Side-chain replacements in a minibinder against Mediator subunit 22

The target is Mediator of RNA polymerase II transcription subunit 22, from Diptera.

Target sequence: MASSSRIPQSKETLLKTYKNQLKVDVRNMLVNFEEIMKLASRESPNQICKATQCEQDALEMQVRAANMVRAGESLIKLVHDIKEFHILYDFPAIDEDIKKKSELCSAMQAEYDDKIARVAKDMADELSDLEDEYNSSSHT

Starting binder sequence: MTLEEFVESVKDAVLSAGPGSRRDLIELARRFTAGLESALEDEGIDDDEVAEMMRERLRRFEERLRRS

Computed backbone of the complex, before any changes:
């Protein structure tokens, strides 16, 4: 059941925002990387490159590299924020899954405890017969 | 490799890049894409849309270089 009470709707919006920013930061790194590679492939065949064009290409490569680093730093901060979000808000979803597994384990434990109690009662009844007690078998 | 280590290594590689063959540029792009995906996975980020975008852009980049 998609329940806004488990993950508040403002927090679902925040998660979507983080995922969109993740795509943006990764795209920015890829775009700048690709543009640098295009500049590198062009530089080799340009024998008529004027000094100003070579300087402009070198400057563009430096700007693109700086943009990659900036996008990478943004991505690093974003990854940290996503991890923090999971700690704060994925606990309800993880907690619900854990609660379901805990309830299943508790039901299995109760079934096993019931079996153990039946065996213990049977053993107590046998012991009571052998000991000839006045107070019937142990309460179960 | 951490994401920070990856970003630093890319910065160094990009700033030191010289003219390369088309084959070398394709291989560098493959390593970059794989390294970024690996760094994100190491940080616990496993987003199928991002992985698909990275693979699509690598494929288009390789095709563009082969045509030129």
């Amino acid at each position: 059941m998609a329940s806004s009470s488990r993950i508040p709707q403002s927090k679902e919006t925040l998660l979507k925002t983080y995922k969109n920013q993740l795509k943006v930061d990764v795209r920015n790194m890829l775009v700048n990387f690709e543009e640098i590679m295009k500049l590198a492939s062009r530089e080799s065949p340009n024998q008529i490159c004027k000094a100003t064009q070579c300087e402009q290409d070198a400057l563009e490569m430096q700007v693109r590299a700086a943009n990659m680093v900036r996008a990478g730093e943004s991505l690093i901060k974003l990854v940290h924020d996503i991890k923090e979000f999971h700690i704060l808000y994925d606990f309800p979803a993880i907690d619900e899954d854990i609660k379901k597994k805990s309830e299943l384990c508790s039901a299995m434990q109760a079934e096993y405890d019931d079996k153990i109690a039946r065996v213990a009662k049977d053993m107590a009844d046998e012991l009571s017969d052998l000991e000839d007690e006045y107070n019937s078998s142990s309460h179960t | 490799m951490t994401l920070e280590e990856f970003v630093e290594s890319v910065k160094d590689a990009v700033l030191s890049a010289g003219p390369g063959s088309r084959r070398d540029l394709i291989e560098l792009a493959r390593r970059f894409t794989a390294g970024l995906e690996s760094a994100l996975e190491d940080e616990g980020i496993d987003d199928d849309e991002v992985a698909e975008m990275m693979r699509e852009r690598l494929r288009r980049f390789e095709e563009r270089l082969r045509r030129s």

All structures and effects on binding described here come from computational prediction, and none from laboratory measurement.

The first candidate, A17M+L36F, is predicted to bind more tightly than the starting design. In the binder's first helix, Ala17 has no stable partner, whereas Met17 reaches target Ile36, Met37 and Ala40. In the second helix, Leu36 only grazes target Val26, Met29, Leu30 and Leu75, and Phe36 rests against them all. Both larger side chains probably fill nonpolar space, outweighing some packing lost nearby. This candidate becomes the template, the design on which further replacements are made.

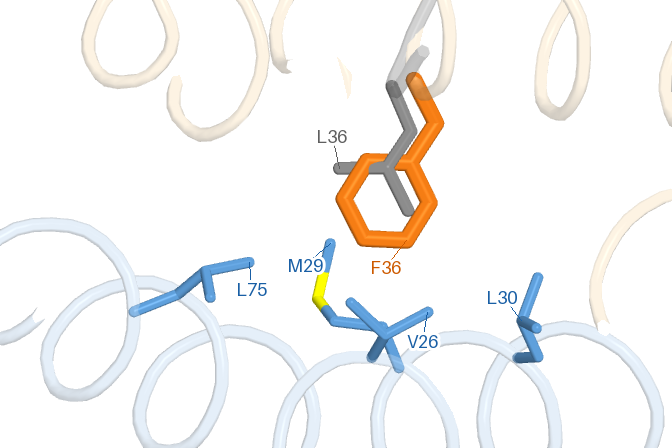
L36F beside target Val26, Met29, Leu30 and Leu75, with the old side chain gray, the new one orange and target residues blue. Each close-up shows one of several predicted models, with close polar atoms joined by dashes; the text goes by what most predictions agree on, which may be fewer bonds.

A29L+E43M gives a far worse predicted binder than the template. In the second helix, Leu29 gains packing against target Phe33 and Met37. Binder Met43, however, trades the glutamate's contact with target Val79 and salt bridge to Lys83 for a contact with Leu75. The binder shifts, and its Met17 leaves target Met37 and Ala40. The lost charge pair or crowding at position 29 could be responsible.

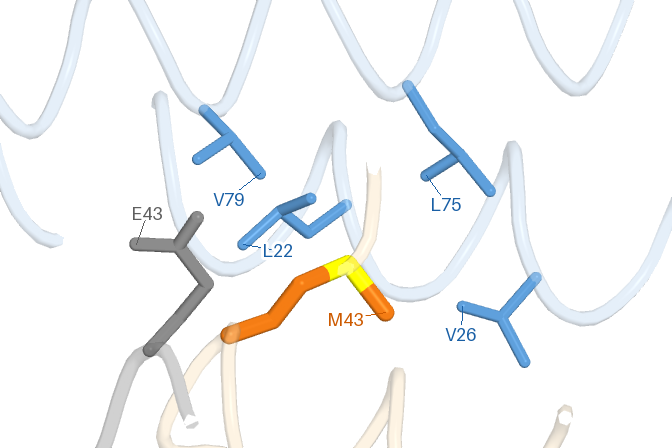
E43M near target Leu22, Val26, Leu75 and Val79, with the old binder overlaid on the new pose.

The interface of L3F+G44D is computed to be far worse than the template's. Leu3, in the first helix, normally lies against target Leu75 and Ile76, while the binder's loop residue Gly44 has no steady partner. The candidate cannot be placed reliably, so contacts offer no explanation. The ring may fit poorly, or the loop may need glycine's flexibility.

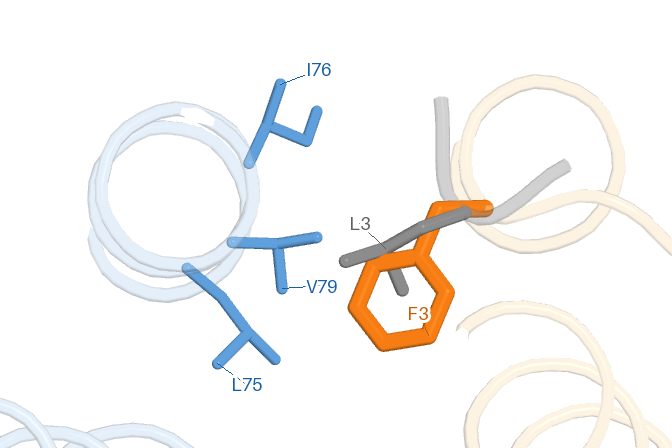
L3F near target Leu75, Ile76 and Val79, with the candidate overlaid on the template's pose.

F32G+F61E leads to a large loss of predicted affinity. In the template, Phe32 of the second helix meets target Met29, Phe33 and Met68, and Phe61 of the third meets target Glu34 and Met37. No dependable pose emerges without these rings. Glycine probably leaves a cavity and weakens the helix, while glutamate would bring a like charge toward target Glu34.

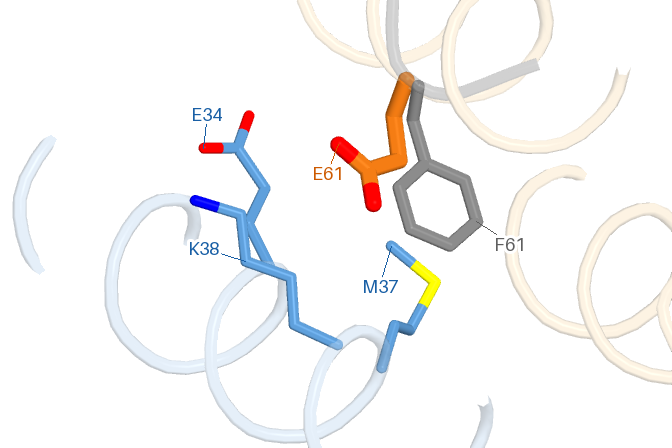
F61E with target Glu34, Met37 and Lys38.

With L15Y+F61Y in place, the target is expected to be engaged less well than by the template. In the first helix, Leu15 sits against target Ala65, but Tyr15 merely brushes target Val69. Binder Tyr61 hydrogen-bonds to target Glu34 and exchanges Met37 for Phe33 as a packing partner. The pose moves and binder Val14 and Met17 lose contacts, a cost that the new hydrogen bond apparently does not repay.

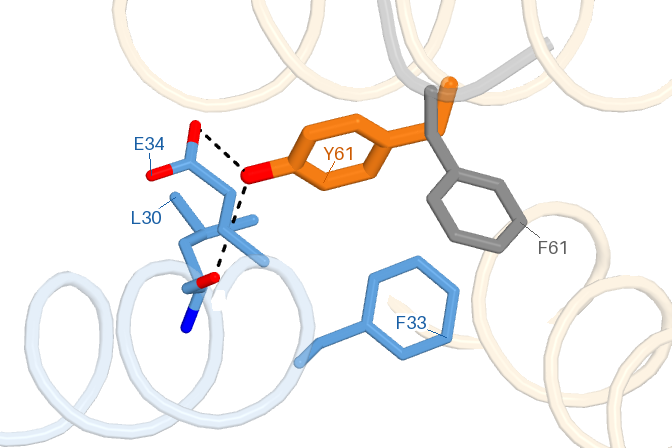
F61Y near target Leu30, Phe33 and Glu34, with the old binder overlaid on the new pose.

The E43K+E49R candidate is predicted to bind far less tightly than the template. Binder Glu43 and Glu49, in the second and third helices, form salt bridges with target Lys83 and Lys23 respectively. Reversing both charges plausibly turns attraction into repulsion, although the new arrangement is too uncertain to show it.

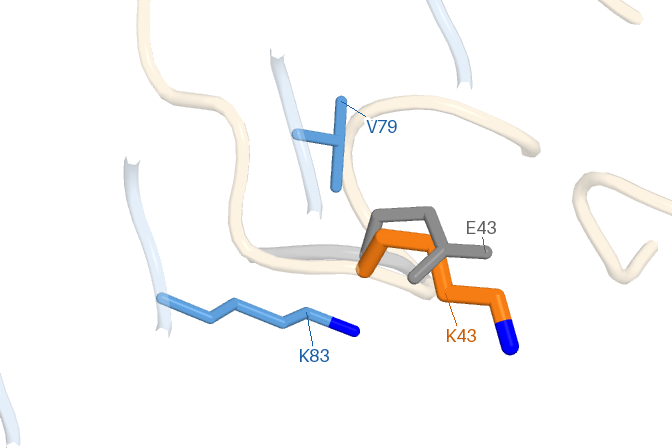
E43K near target Val79 and Lys83, with the candidate overlaid on the template's pose.

F6L+E43D makes a much poorer binder in the prediction. Leu6, in the first helix, loses the phenylalanine's faint contact with target Met29. Binder Asp43 keeps the negative charge but, being a carbon shorter, scarcely reaches target Val79 and Lys83, and the pose shifts. This suggests that reach matters alongside charge, though F6L may share the blame.

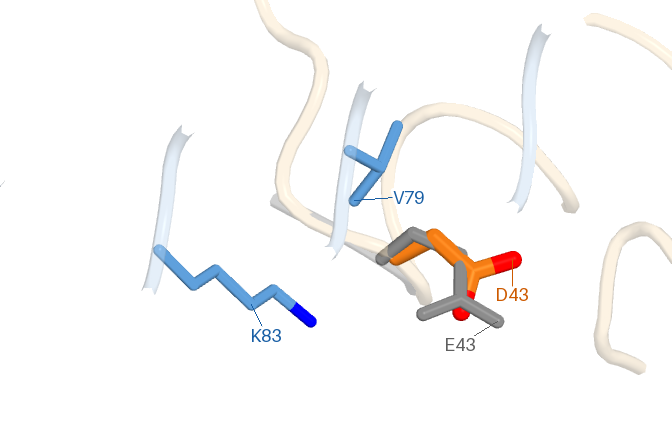
E43D near target Val79 and Lys83, with the old binder overlaid on the new pose.

For V14I+P19E, the modelled interface falls far below the template's. In the first helix, Ile14 keeps valine's contact with target Ile36 and adds Ala65 and Met68. In the following loop, Pro19 rests on target Glu43, whereas Glu19 finds no lasting partner, and binder Gly20 loses its backbone hydrogen bond to target Ala40. Charge repulsion or a looser loop may outweigh the added packing.

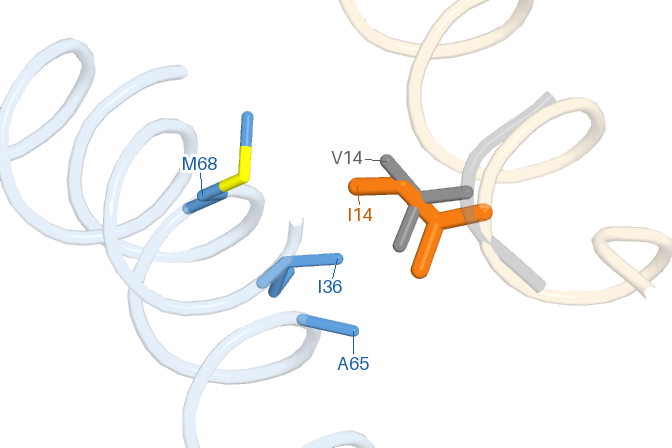
V14I with target Ile36, Ala65 and Met68.

L15Y+M54R lowers predicted affinity. Binder Tyr15 again gives up target Ala65 for a glancing contact with Val69. In the third helix, Met54 lies against target Val26 and Leu30, while Arg54 hardly meets Leu30. A charged group probably suits this nonpolar patch poorly. The pose also shifts, with the same losses at binder Val14 and Met17 as in the earlier Tyr15 candidate, which casts suspicion on the tyrosine too.

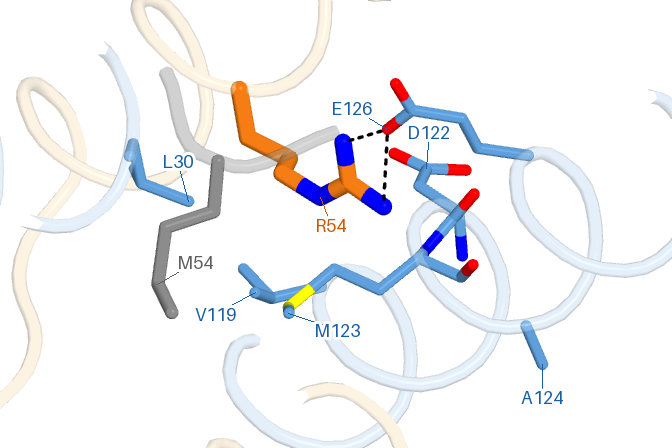
M54R with target Leu30, Val119, Asp122 and Met123 among the residues drawn, and the old binder overlaid on the new pose.

With P19K+F32W, the binder is modelled as holding the target less well than the template does. Its loop residue Lys19 loses proline's contact with target Glu43 and only skims Ala40. Binder Trp32 keeps the phenylalanine's partners and adds target Leu30, but the pose changes and binder Phe61 leaves target Glu34. The wider ring may displace the binder, or the loop may miss its rigid proline.

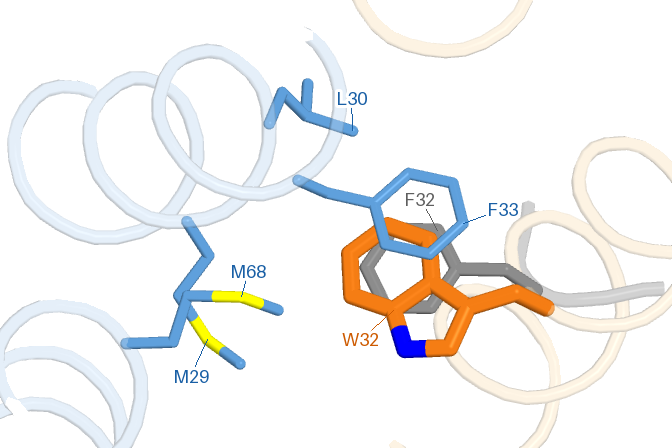
F32W with target Met29, Leu30, Phe33 and Met68.

The V14A+E43L candidate is expected to bind much more weakly than the template. It has no trustworthy placement, so only the old contacts offer clues. Alanine would shorten the side chain that meets target Ile36, and leucine cannot form the salt bridge to target Lys83. Two separate parts of the interface may thus weaken at once.

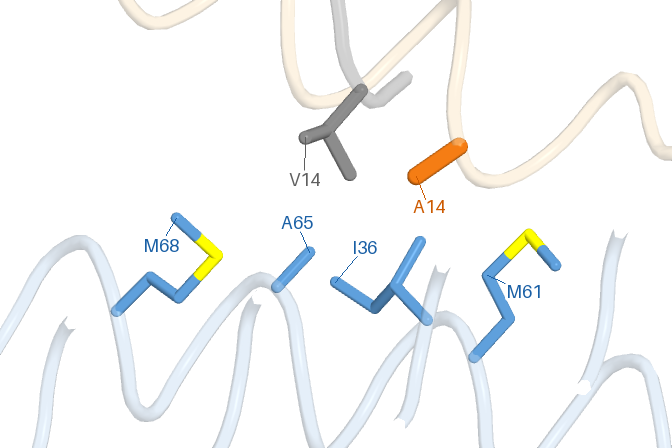
V14A near target Ile36, Met61, Ala65 and Met68, with the candidate overlaid on the template's pose.

F61W+L65Y yields a better predicted binder. Both replacements sit in the third helix. Trp61 retains the contacts with target Glu34 and Met37 and extends to Leu30 and Phe33. Where binder Leu65 only brushes target Ser41, Tyr65 settles against that residue and Met37. The broader rings seem to cover this largely nonpolar stretch more fully, though their contributions cannot be separated. This candidate becomes the template, carrying A17M+L36F with it.

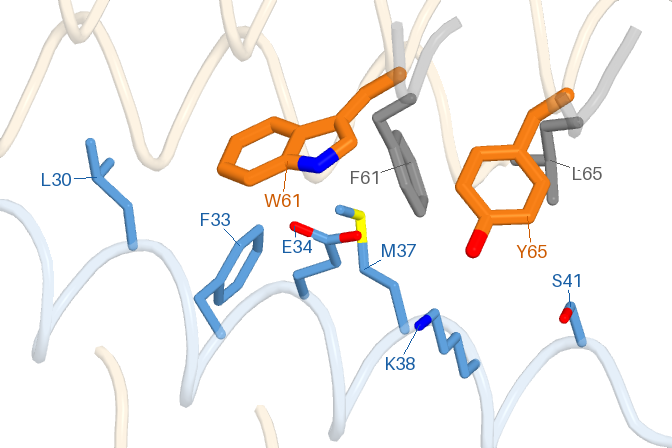
F61W+L65Y with target Leu30, Phe33, Glu34, Met37, Lys38 and Ser41.

The computed interface of V7I+F36A is worse than that of the new template. In the first helix, Ile7 keeps valine's contacts with target Val69 and Gly72 and adds Ile76. Binder Ala36, however, no longer reaches target Val26, Met29, Leu30 or Leu75. Vacating that hydrophobic patch is the likelier cause of the decline.

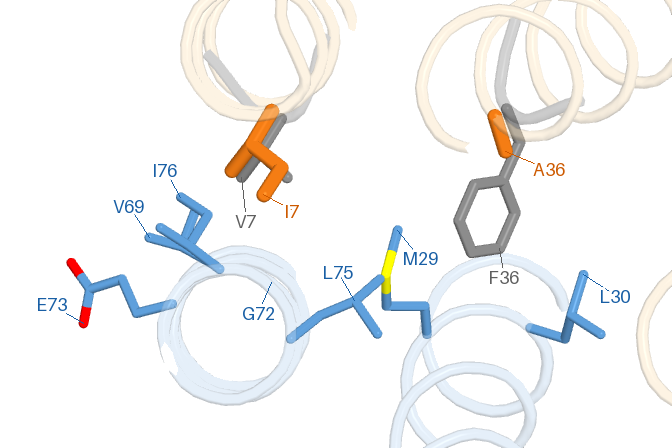
V7I+F36A with target Met29, Leu30, Val69, Gly72, Glu73, Leu75 and Ile76.

V14L+W61E brings a steep drop in predicted affinity, and no reliable pose is found. Binder Val14 touches target Ile36 and Met61 in the template, a space that leucine may fit badly. Glutamate at binder position 61 removes the broad ring and would face the negative charge of target Glu34, echoing the earlier candidate with F61E.

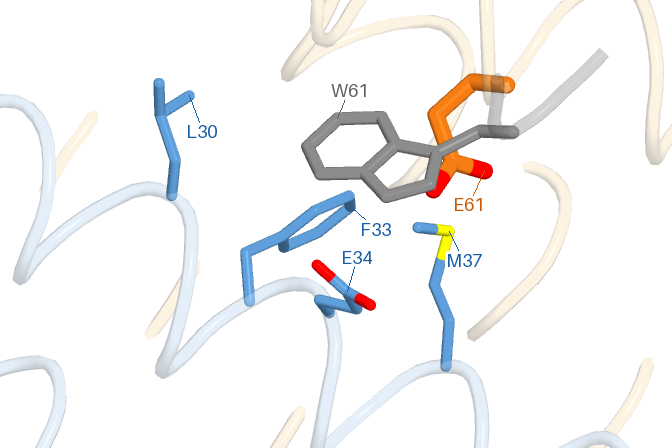
W61E near target Leu30, Phe33, Glu34 and Met37, with the candidate overlaid on the template's pose.

With R22G+D47Y in place, the target is predicted to be engaged about as well as by the template. Both positions lie in binder loops. Arg22 has no stable contact, and Gly22 only grazes target Ala40. Binder Tyr47 leans on target Lys19 and Leu22, which the aspartate hardly reaches, but packing lost at binder Val50 and Met53 may offset this. Neither replacement is kept.

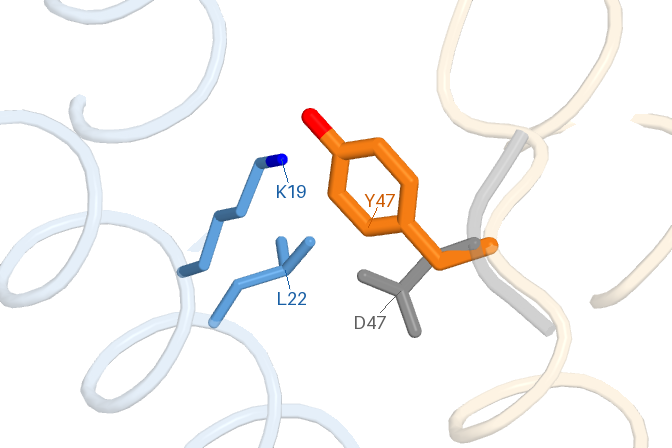
D47Y with target Lys19 and Leu22.

The L15G+R22N candidate is computed to bind about as tightly as the template. Binder Gly15 gives up the leucine's contacts with target Gln62 and Ala65, while Asn22 in the binder's loop gains a faint one with target Ala40. Leucine appears dispensable here, perhaps because binder Val14 now covers target Ala65. The template stays unchanged.

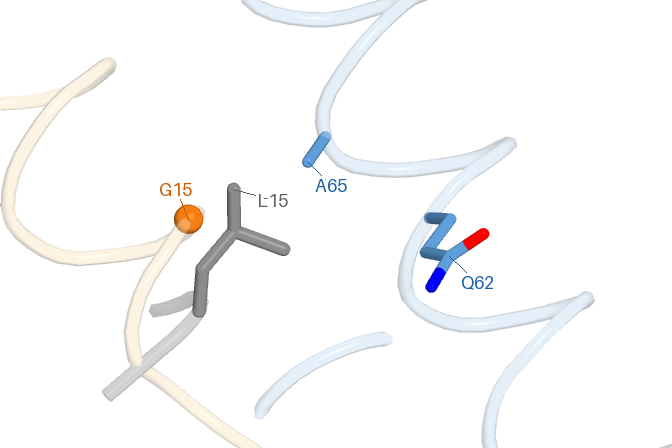
L15G with target Gln62 and Ala65.

F36N+R57K produces a far weaker binder in the model, with no credible pose. Asparagine would put a polar amide into the hydrophobic patch that binder Phe36 fills. In the third helix, Arg57 lies against target Leu30 and pairs with Glu34, despite the nearby positive charge of target Arg27. Lysine preserves the charge but may not reproduce that geometry.

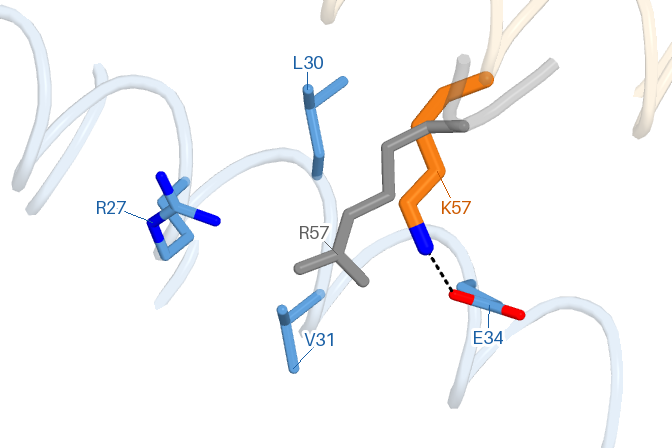
R57K with target Arg27, Leu30, Val31 and Glu34.

For L15F+F32M, the predicted interface is much worse than the template's. Binder Phe15 keeps the leucine's partners, target Gln62 and Ala65. Binder Met32 holds target Phe33 but loses Met29, and binder Phe36 slips off target Leu30. These modest changes do not fully explain so large a drop, though a flexible methionine may support the surrounding packing less well than a ring.

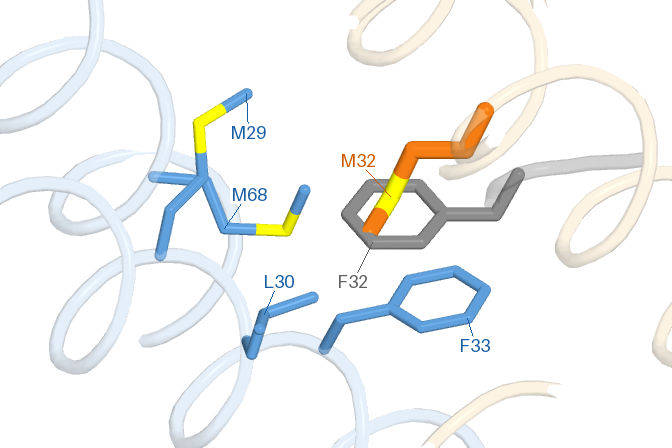
F32M with target Met29, Leu30, Phe33 and Met68.

M17V+E49Y leaves predicted affinity about level. Binder Val17 only skims target Ala40 and Met61, where methionine rests against Ala40. Binder Tyr49 loses the salt bridge to target Lys23 but still lies along that side chain. Neither loss seems decisive, possibly because binder Phe32, Asp47 and Met54 gain packing. These replacements are not carried forward.

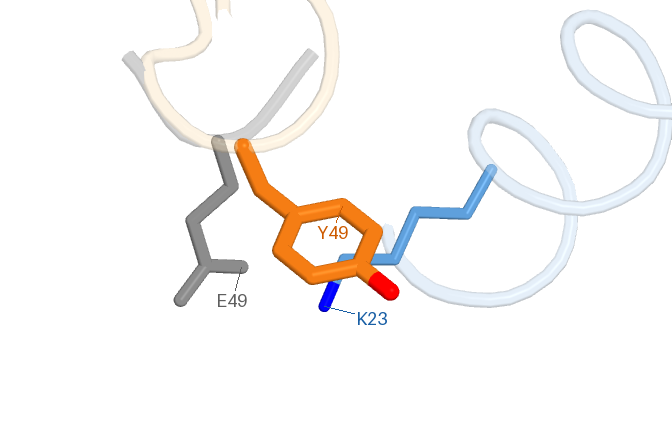
E49Y with target Lys23.

The best design overall is A17M+L36F+F61W+L65Y, which has a confidently modelled interface and is predicted to bind far better than the starting design.

Final binder sequence: MTLEEFVESVKDAVLSMGPGSRRDLIELARRFTAGFESALEDEGIDDDEVAEMMRERLRRWEERYRRS

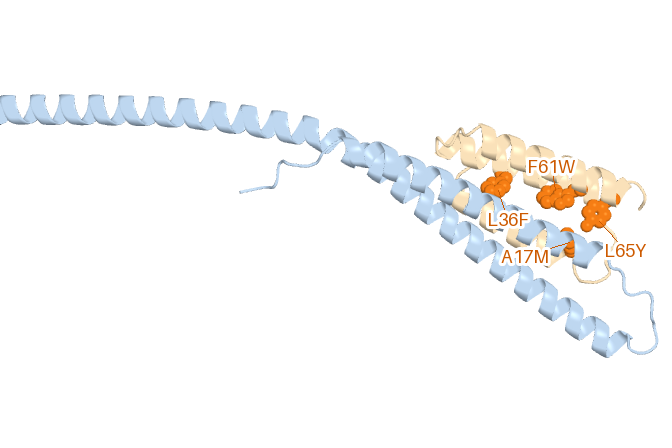
The whole final complex, with the target pale blue, the binder pale orange and the side chains that differ from the start as orange spheres.

The predictions favor a binder that covers the target's nonpolar helical surface with well-fitted aromatic rings. Because every candidate carries two replacements, preferences at single positions remain inferences. Binder Phe36 suits the patch of target Val26, Met29, Leu30 and Leu75, while binder Trp61 and Tyr65 together cover the stretch from target Leu30 to Ser41. Size alone is not enough: binder position 32 fares best as phenylalanine and position 14 as valine, with both larger and smaller substitutes appearing in poorer candidates. Binder Leu3, Val7, Ile45, Val50, Met53 and Met54 supply further nonpolar packing.

Among charged residues, the predictions favor binder Glu43 opposite target Lys83, since every candidate that replaces it fares far worse, even with aspartate. Binder Arg57 opposite target Glu34 also looks worth keeping, on weaker evidence. Binder positions 17, 22, 47 and 49 tolerate some change, and position 15 accepts glycine, although aromatic rings there appear only in poorer candidates. The changes to avoid are small or polar side chains at binder positions 32 and 36, an acid at 61, a charge at 54, and positive charges facing the target's lysines.